# Designing a minibinder for elongation factor 1-beta

The target is elongation factor 1-beta from Thermoplasmata.

Target sequence: MAEIYSVYELFPDGDSADVATIAAAVAKAVPAGVEVKKTEVREHVFGLKKVYAEFLLNADDEMIGSKLEDALSGIEGVGSIECVSSTNV

Starting binder sequence: SRRRVIRRLRRRLLEIIEDEDDPEEAIDRIIDAFRDFVDEEEAALLTVTDLFDLGGEAWEALREKIDDEDEAERLLRLFRRLFFRVMRRFRRR

Predicted complex (target, then binder):
């Protein structure tokens, strides 16, 4: 069936953003049709941290990718996001 | 090309670090270079990850010239604060 496995990185919007709180907010932020498979806080550059997250998307909804990106971008403290992998499964 | 744009910006950043003996002034000049770059049409070729990578590379090069650990920590916080202003400008393009 139409399932997509996507990997995202979420970057804080500033030096003082609470990355652990961002990571904890991911599961509540995802739209229907998205399952969170993994969420981790990882080291980044400048002694900063980033959120690494893996998702399983029900691609029967053609808009599921953009809905997920809108939801992730809307998390408080997120400055930017990047899809690092997207694979049909 | 994206690769040529990255190489040109990297060269500019490393030249600032080599030429400027005062690390705090070097930071100001590095940030100015990023801000000028973000206003260029060629900035559309780069991603958020590209800019963070270049910023991190610039910081690592500058850090090697700072002997005092407390000063390095203070300057890192300054660099990050200023760099996030550039990133906000980049995202609003």
């Amino acid at each position: 069936m139409a399932e997509i496995y996507s990997v995202y990185e979420l970057f804080p919007d500033g030096d003082s953003a609470d990355v652990a709180t961002i990571a904890a907010a991911v599961a509540k932020a995802v739209p229907a049709g998205v399952e969170v498979k993994k969420t981790e806080v990882r080291e980044h550059v400048f002694g900063l941290k980033k959120v690494y997250a893996e998702f399983l998307l029900n691609a029967d909804d053609e808009m599921i990718g953009s809905k997920l990106e809108d939801a992730l971008s809307g998390i408080e403290g997120v400055g930017s996001i990047e899809c690092v992998s997207s694979t049909n499964v | 090309s994206r690769r040529r744009v990255i190489r040109r910006l990297r060269r500019r950043l490393l030249e600032i670090i080599e030429d400027e003996d005062d690390p705090e002034e070097a930071i100001d000049r590095i940030i100015d270079a990023f801000r000028d770059f973000v206003d260029e049409e060629e900035a559309a070729l780069l991603t958020v990850t590209d800019l963070f990578d270049l910023g991190g590379e610039a910081w690592e090069a500058l850090r090697e010239k700072i002997d005092d650990e407390d000063e390095a920590e203070r300057l890192l916080r300054l660099f990050r604060r200023l760099f996030f202003r550039v990133m906000r400008r980049f995202r609003r393009r």

Every structure and outcome here is a computed prediction, not a measurement.

## The target's D13–D15 and F46 loops

Q: I only have budget for variants predicted to improve on the reference, which for now is the starting binder. Does R88N qualify?

A: It doesn't; predicted binding is flat. On binder helix 5, R88 hydrogen-bonds to the backbone of the target's D13, whereas the shorter asparagine only grazes that residue. The bond appears dispensable, and the reference stays as it is.

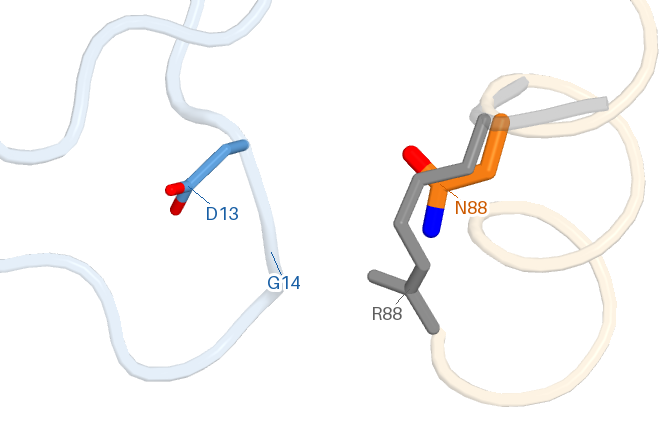
R88N near the target's D13 and G14, with the old side chain in gray, the new one in orange and target residues in blue. Each close-up shows one of several predicted models, with close polar atoms joined by dashes; the text counts only contacts that most of the models share.

Q: Where does the R80S variant stand relative to the reference in predicted binding?

A: Far behind. R80, on binder helix 5, lies against the target's D15, F46 and L48, forming a salt bridge with D15 and a hydrogen bond to the F46 backbone. Serine merely brushes D15 and F46. Losing reach, packing and polar bonds all at once probably accounts for the size of the drop.

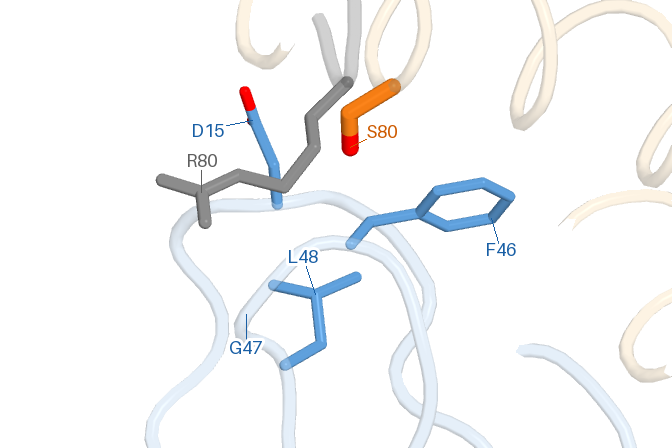
R80S with the target's D15, F46, G47 and L48.

Q: Could F83L give the binder a tighter predicted hold on the target?

A: No, a much looser one. The binder's F83, also on helix 5, rests against the target's F46. With leucine there, no reliable bound arrangement emerges, so the new contacts cannot be described. The aromatic ring may supply something that hydrophobicity alone does not.

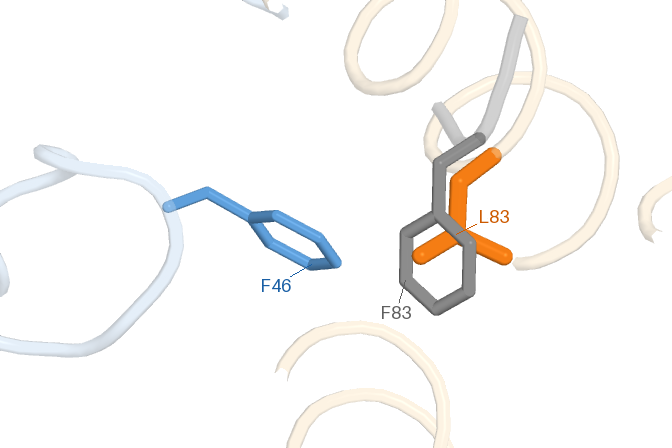
F83L beside the target's F46.

Q: Should I prioritize G56R when choosing which binders to make?

A: No, deprioritize it; predicted binding falls. G56, on binder helix 4, only skims the target's V45 and F46. Arginine packs against V45, while the binder's R91 loses its packing on the target's S80. A long, charged side chain may crowd this hydrophobic spot and shift the binder.

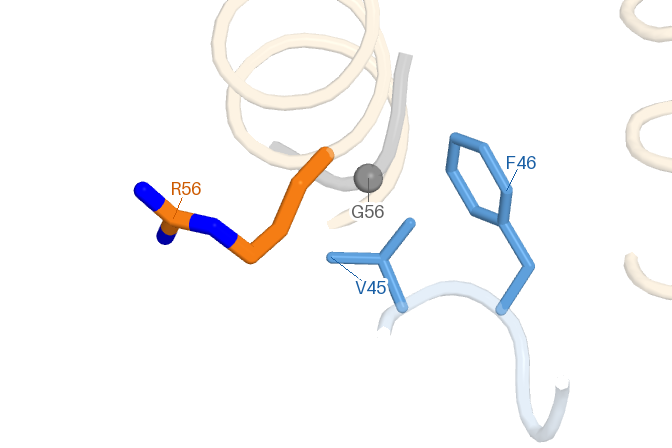
G56R next to the target's V45 and F46.

Q: With a budget only for predicted improvements, does L76A qualify?

A: It doesn't; predicted binding goes down. L76 on helix 5 joins the binder's W59, F79, R80 and F83 in surrounding the target's F46. Alanine makes no lasting contact with the target, which probably leaves one side of that ring less well covered.

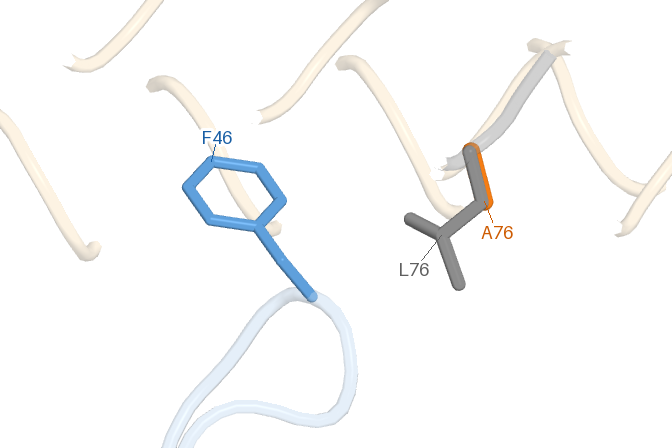
L76A with the target's F46.

Q: Would you tell me how the F83I variant compares with the reference?

A: It is behind in predicted binding. Isoleucine still packs on the target's F46, as phenylalanine does, so keeping the contact is not enough. Both aliphatic replacements fare worse than F83, suggesting that a broad, flat ring fits this position better than a branched chain.

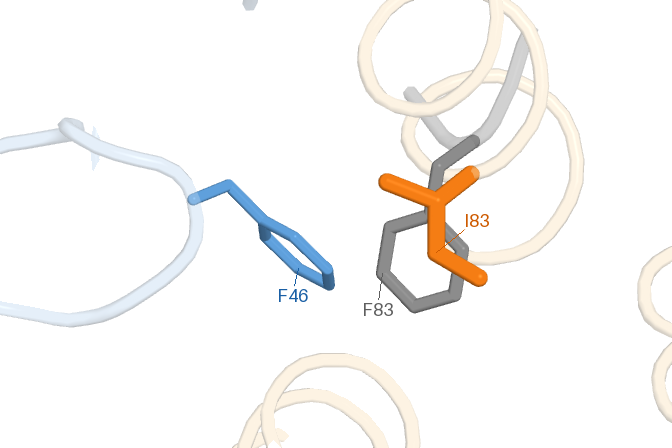
F83I alongside the target's F46.

## The target's F11 patch, its neighboring loops and the binder's first helix

Q: Could F52W tighten the modelled hold on the target?

A: No, the predicted hold stays similar. F52, on binder helix 4, covers the target's F11, H44, V45 and F46. Tryptophan keeps these contacts and also reaches the target's L48, while the binder's R91 stops packing on the target's S80. There seems to be room for a larger ring but no net benefit, and F52 stays.

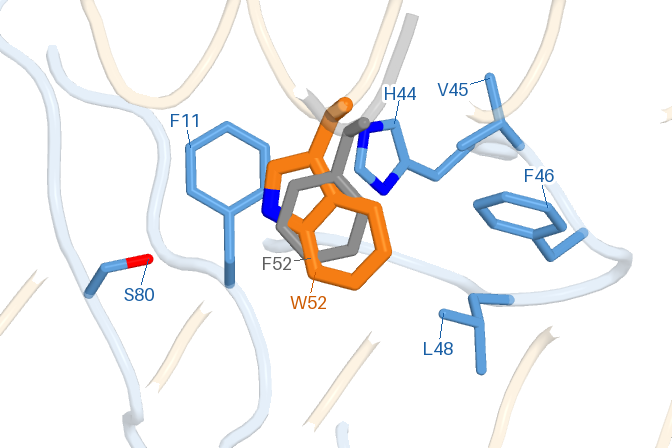
F52W among the target's F11, H44, V45, F46, L48 and S80.

Q: Does R3L deserve priority among the binders I make?

A: There is no particular reason to favor it; predicted binding is unchanged. Position 3 lies on binder helix 1, where neither arginine nor leucine keeps any contact with the target. That plausibly explains why trading charge for hydrophobicity matters so little.

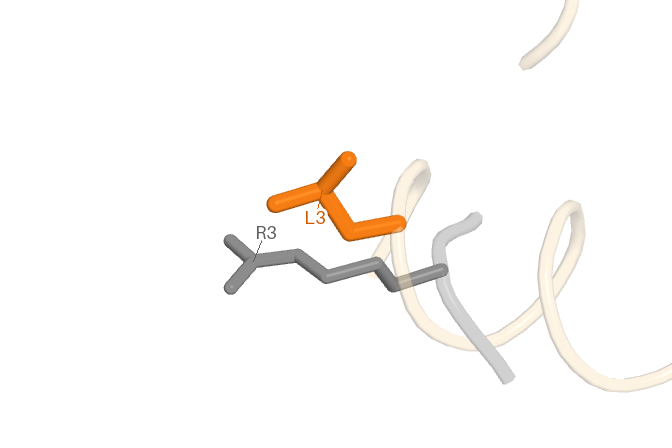
R3L, with no target residue close enough to be drawn.

Q: I can pay only for variants expected to bind better. Does F84N make the cut?

A: It doesn't; predicted binding drops. F84, on binder helix 5, spreads across the target's P12, D13, G14, D15 and L48. Asparagine packs only on G14. The binder's R88 and R91 gain salt bridges with the target's D13, but these apparently cannot replace the ring's broad coverage.

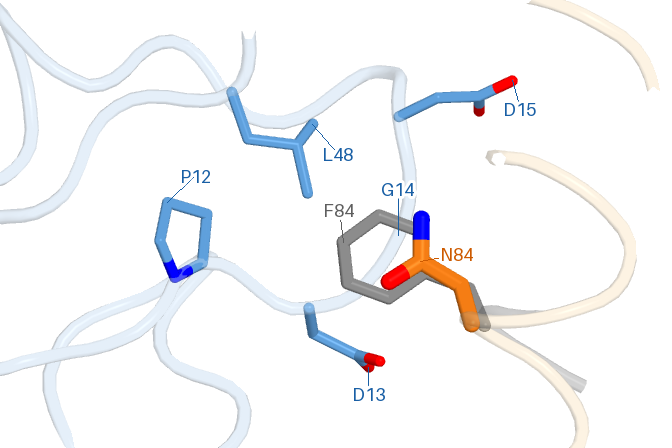
F84N against the target's P12, D13, G14, D15 and L48.

## The strand carrying the target's E82

Q: Where does the T49S variant stand against the reference?

A: Ahead in predicted binding. T49, on binder helix 4, hydrogen-bonds to the target's E82, and serine makes a backbone hydrogen bond to the same residue. Elsewhere, the binder's F52 loses its packing on the target's F46, and R91 its packing on the target's S80. Removing threonine's methyl group may let the helix settle differently, though the contacts do not clearly explain the gain. T49S is carried forward in the new reference.

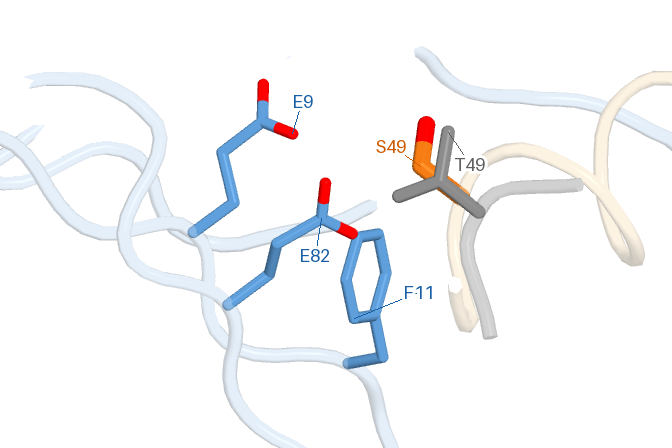
T49S with the target's E9, F11 and E82.

Q: Could adding T47K give a tighter predicted hold?

A: Yes, a tighter one. T47 sits in the binder loop just before helix 4 and hardly reaches the target's E82. Lysine packs against E82 and forms a salt bridge with it, and the binder's S49 gains a further hydrogen bond to that glutamate. A long, positive side chain seems well matched to this acidic site. The reference now carries T49S and T47K.

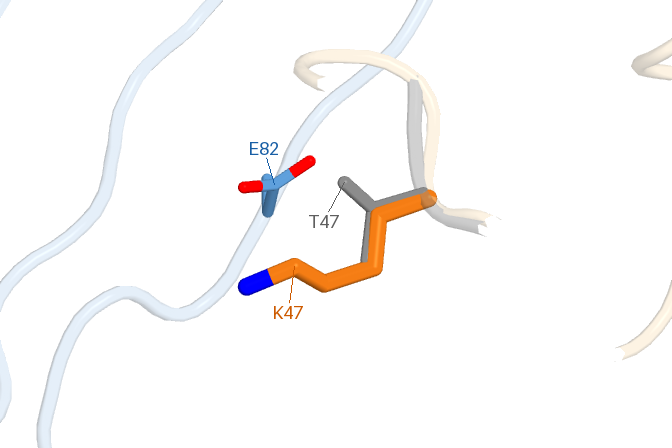
T47K beside the target's E82.

## Binder helices 4 and 5 across the interface

Q: Should I put F52A high on my list of binders to make?

A: No, deprioritize it; predicted binding falls sharply. In this reference, the binder's F52 packs on the target's F11, H44 and V45, whereas alanine just grazes H44 and V45. The binder also loses the salt bridge from K47 to the target's E82 and the packing of F84 on the target's P12. Since tryptophan is tolerated here, a large ring probably helps seat the whole binder.

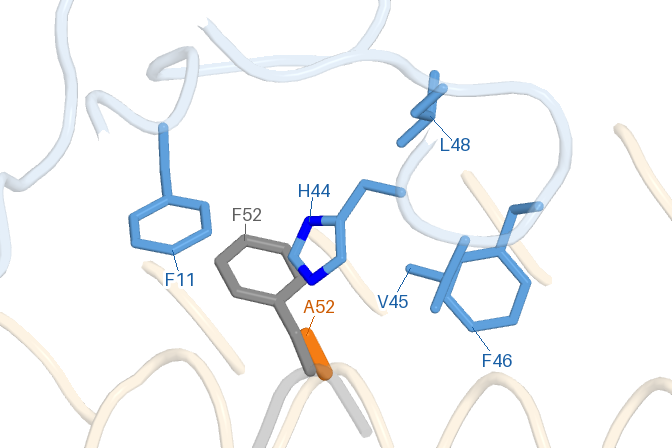
F52A with the target's F11, H44, V45, F46 and L48.

Q: If my budget covers only predicted gains, does R81H qualify?

A: It doesn't; predicted binding is flat. Although it adjoins R80 on binder helix 5, R81 has no persistent contact with the target, and neither does histidine. The position appears to contribute little, so R81 stays.

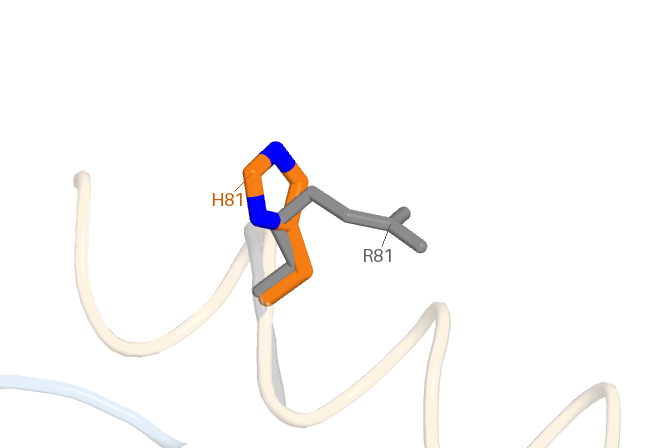
R81H, with no target residue near enough to show.

Q: Where does a variant with both V48P and F90W stand relative to the reference?

A: Ahead in predicted binding. At the start of binder helix 4, proline packs on the target's F11 and S80, just as valine does. Position 90, on helix 5, makes no steady target contact with either ring. The binder's F52 gains packing on the target's L48, while K47 loses its salt bridge with the target's E82. Proline often suits the first turn of a helix, but neither substitution is tested alone, so neither can take the credit. Both join T47K and T49S in the reference.

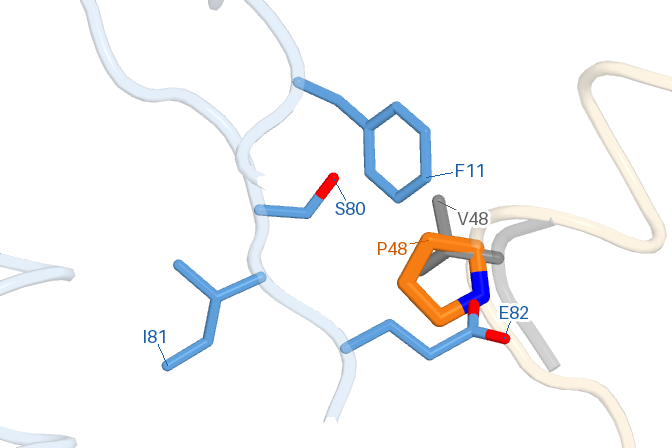
V48P near the target's F11, S80, I81 and E82.

Q: Could F83E strengthen the binder's modelled grip?

A: No, the predicted hold is looser. Glutamate still packs on the target's F46. The binder's D53 gains a hydrogen bond to the target's H44, and F52 loses its packing on the target's V45. A carboxylate is probably a poor stand-in for a ring beside F46. All the replacements tried at 83 remove the ring and fall short, though the contacts do not explain why leucine costs the most.

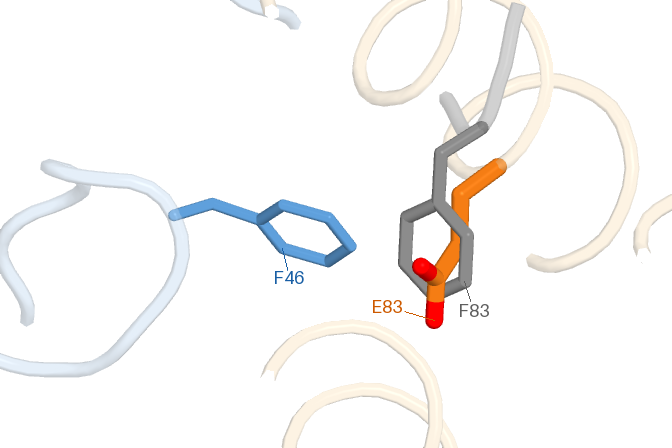
F83E next to the target's F46.

Q: Should I prioritize F79Y?

A: There is no particular reason to; predicted binding is unchanged. On binder helix 5, tyrosine packs on the target's F46 as phenylalanine does, so the added hydroxyl seems tolerated. The binder's R80 loses its salt bridge with the target's D15 without a net penalty, hinting that R80's value extends beyond that charge pair. The reference keeps F79.

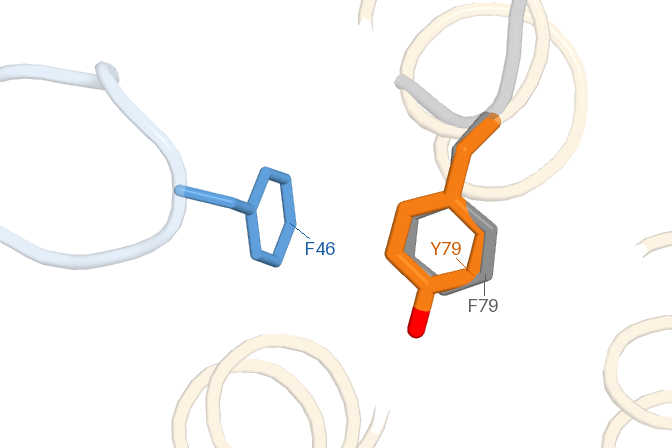
F79Y with the target's F46.

Q: I only have budget for variants predicted to bind better. Does P48S together with R88Q qualify?

A: It doesn't; predicted binding goes down. Serine at binder position 48 still packs on the target's F11, but hydrogen-bonds to the target's S80 instead of packing on it. Glutamine at 88 gives up the bond to the target's D13 backbone, and the binder's F52 no longer packs on the target's L48. Because R88N is neutral in an earlier reference, losing proline is the likelier cause, but this trial cannot separate the two.

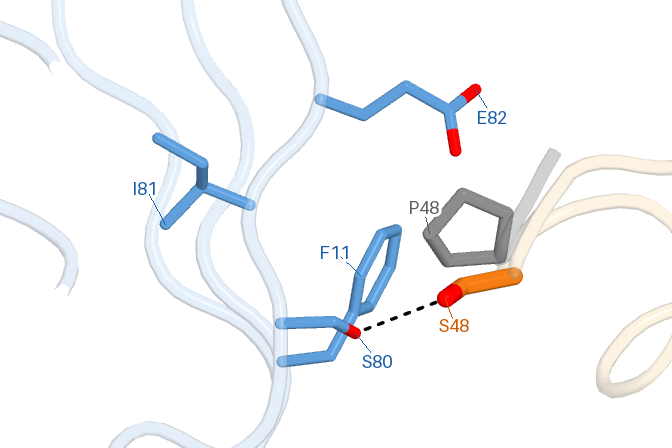
P48S beside the target's F11, S80, I81 and E82.

Q: Would you tell me where the R81K variant stands in predicted binding?

A: Level with the reference. Lysine keeps the positive charge and just brushes the target's D15, where the binder's R81 makes no lasting contact. As with histidine, the change seems too peripheral to matter, and it is not kept.

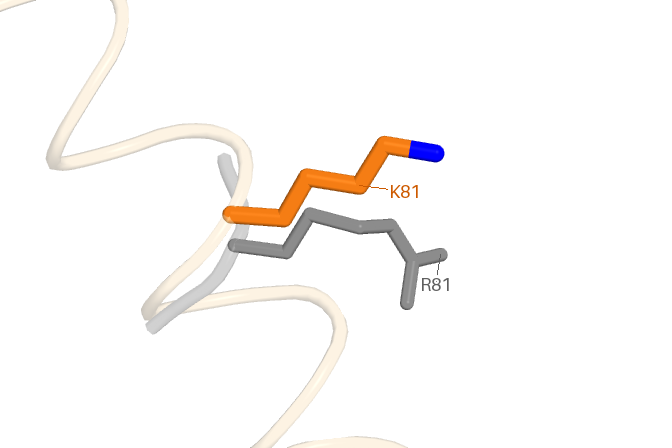
R81K, with no target residue within drawing distance.

Q: Could R88Y give the binder a tighter predicted hold?

A: No, the predicted hold stays similar. Tyrosine loses the hydrogen bond from the binder's R88 to the target's D13 backbone and makes no steady contact in its place. Together with R88N, this suggests that the bond contributes little. R88 stays.

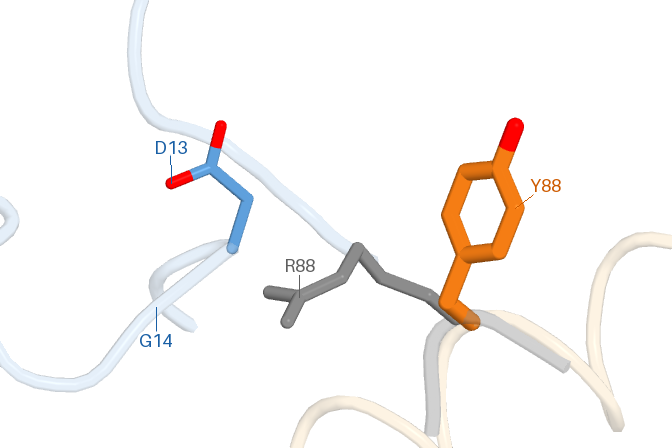
R88Y near the target's D13 and G14.

## What the target wants from a binder

The best design overall carries T47K, V48P, T49S and F90W. It is predicted to bind far better than the starting binder, and its interface is modelled with confidence.

Final binder sequence: SRRRVIRRLRRRLLEIIEDEDDPEEAIDRIIDAFRDFVDEEEAALLKPSDLFDLGGEAWEALREKIDDEDEAERLLRLFRRLFFRVMRRWRRR

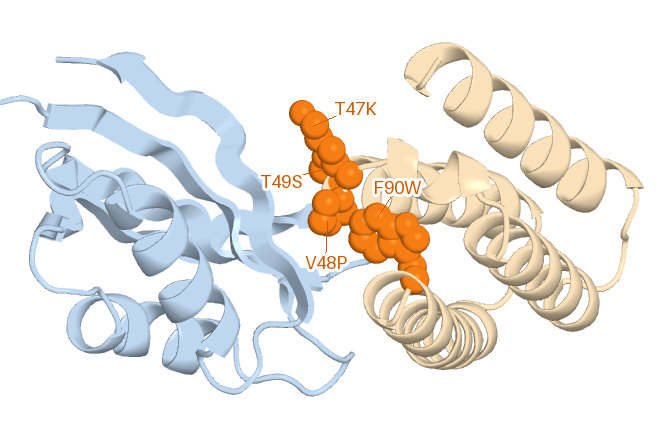
The final complex, with the target in pale blue, the binder in pale orange and the side chains that differ from the start as orange spheres.

The predictions favor enclosing the target's F46 with bulky binder side chains: leucine at 76, an aromatic ring at 79, phenylalanine at 83, and W59, which is never varied. They also favor arginine at 80, spanning the target's D15, F46 and L48, a large ring at 52 over the target's F11, H44 and V45, and phenylalanine at 84 across the target's P12–D15 loop.

The predicted gains come from designs altered around the start of binder helix 4. Lysine at 47 and serine at 49 suit the target's E82, although the lysine's salt bridge does not persist in the final model. Proline at 48, against the target's F11 and S80, is favored only as tested, alongside F90W. Binder positions 3, 81 and 88 tolerate the single substitutions tried.

The predictions argue against putting small side chains at binder positions 52, 76, 80 or 84, replacing the ring at 83, or introducing arginine at 56. In these models, new polar bonds elsewhere do not make up for losing the rings at 83 and 84.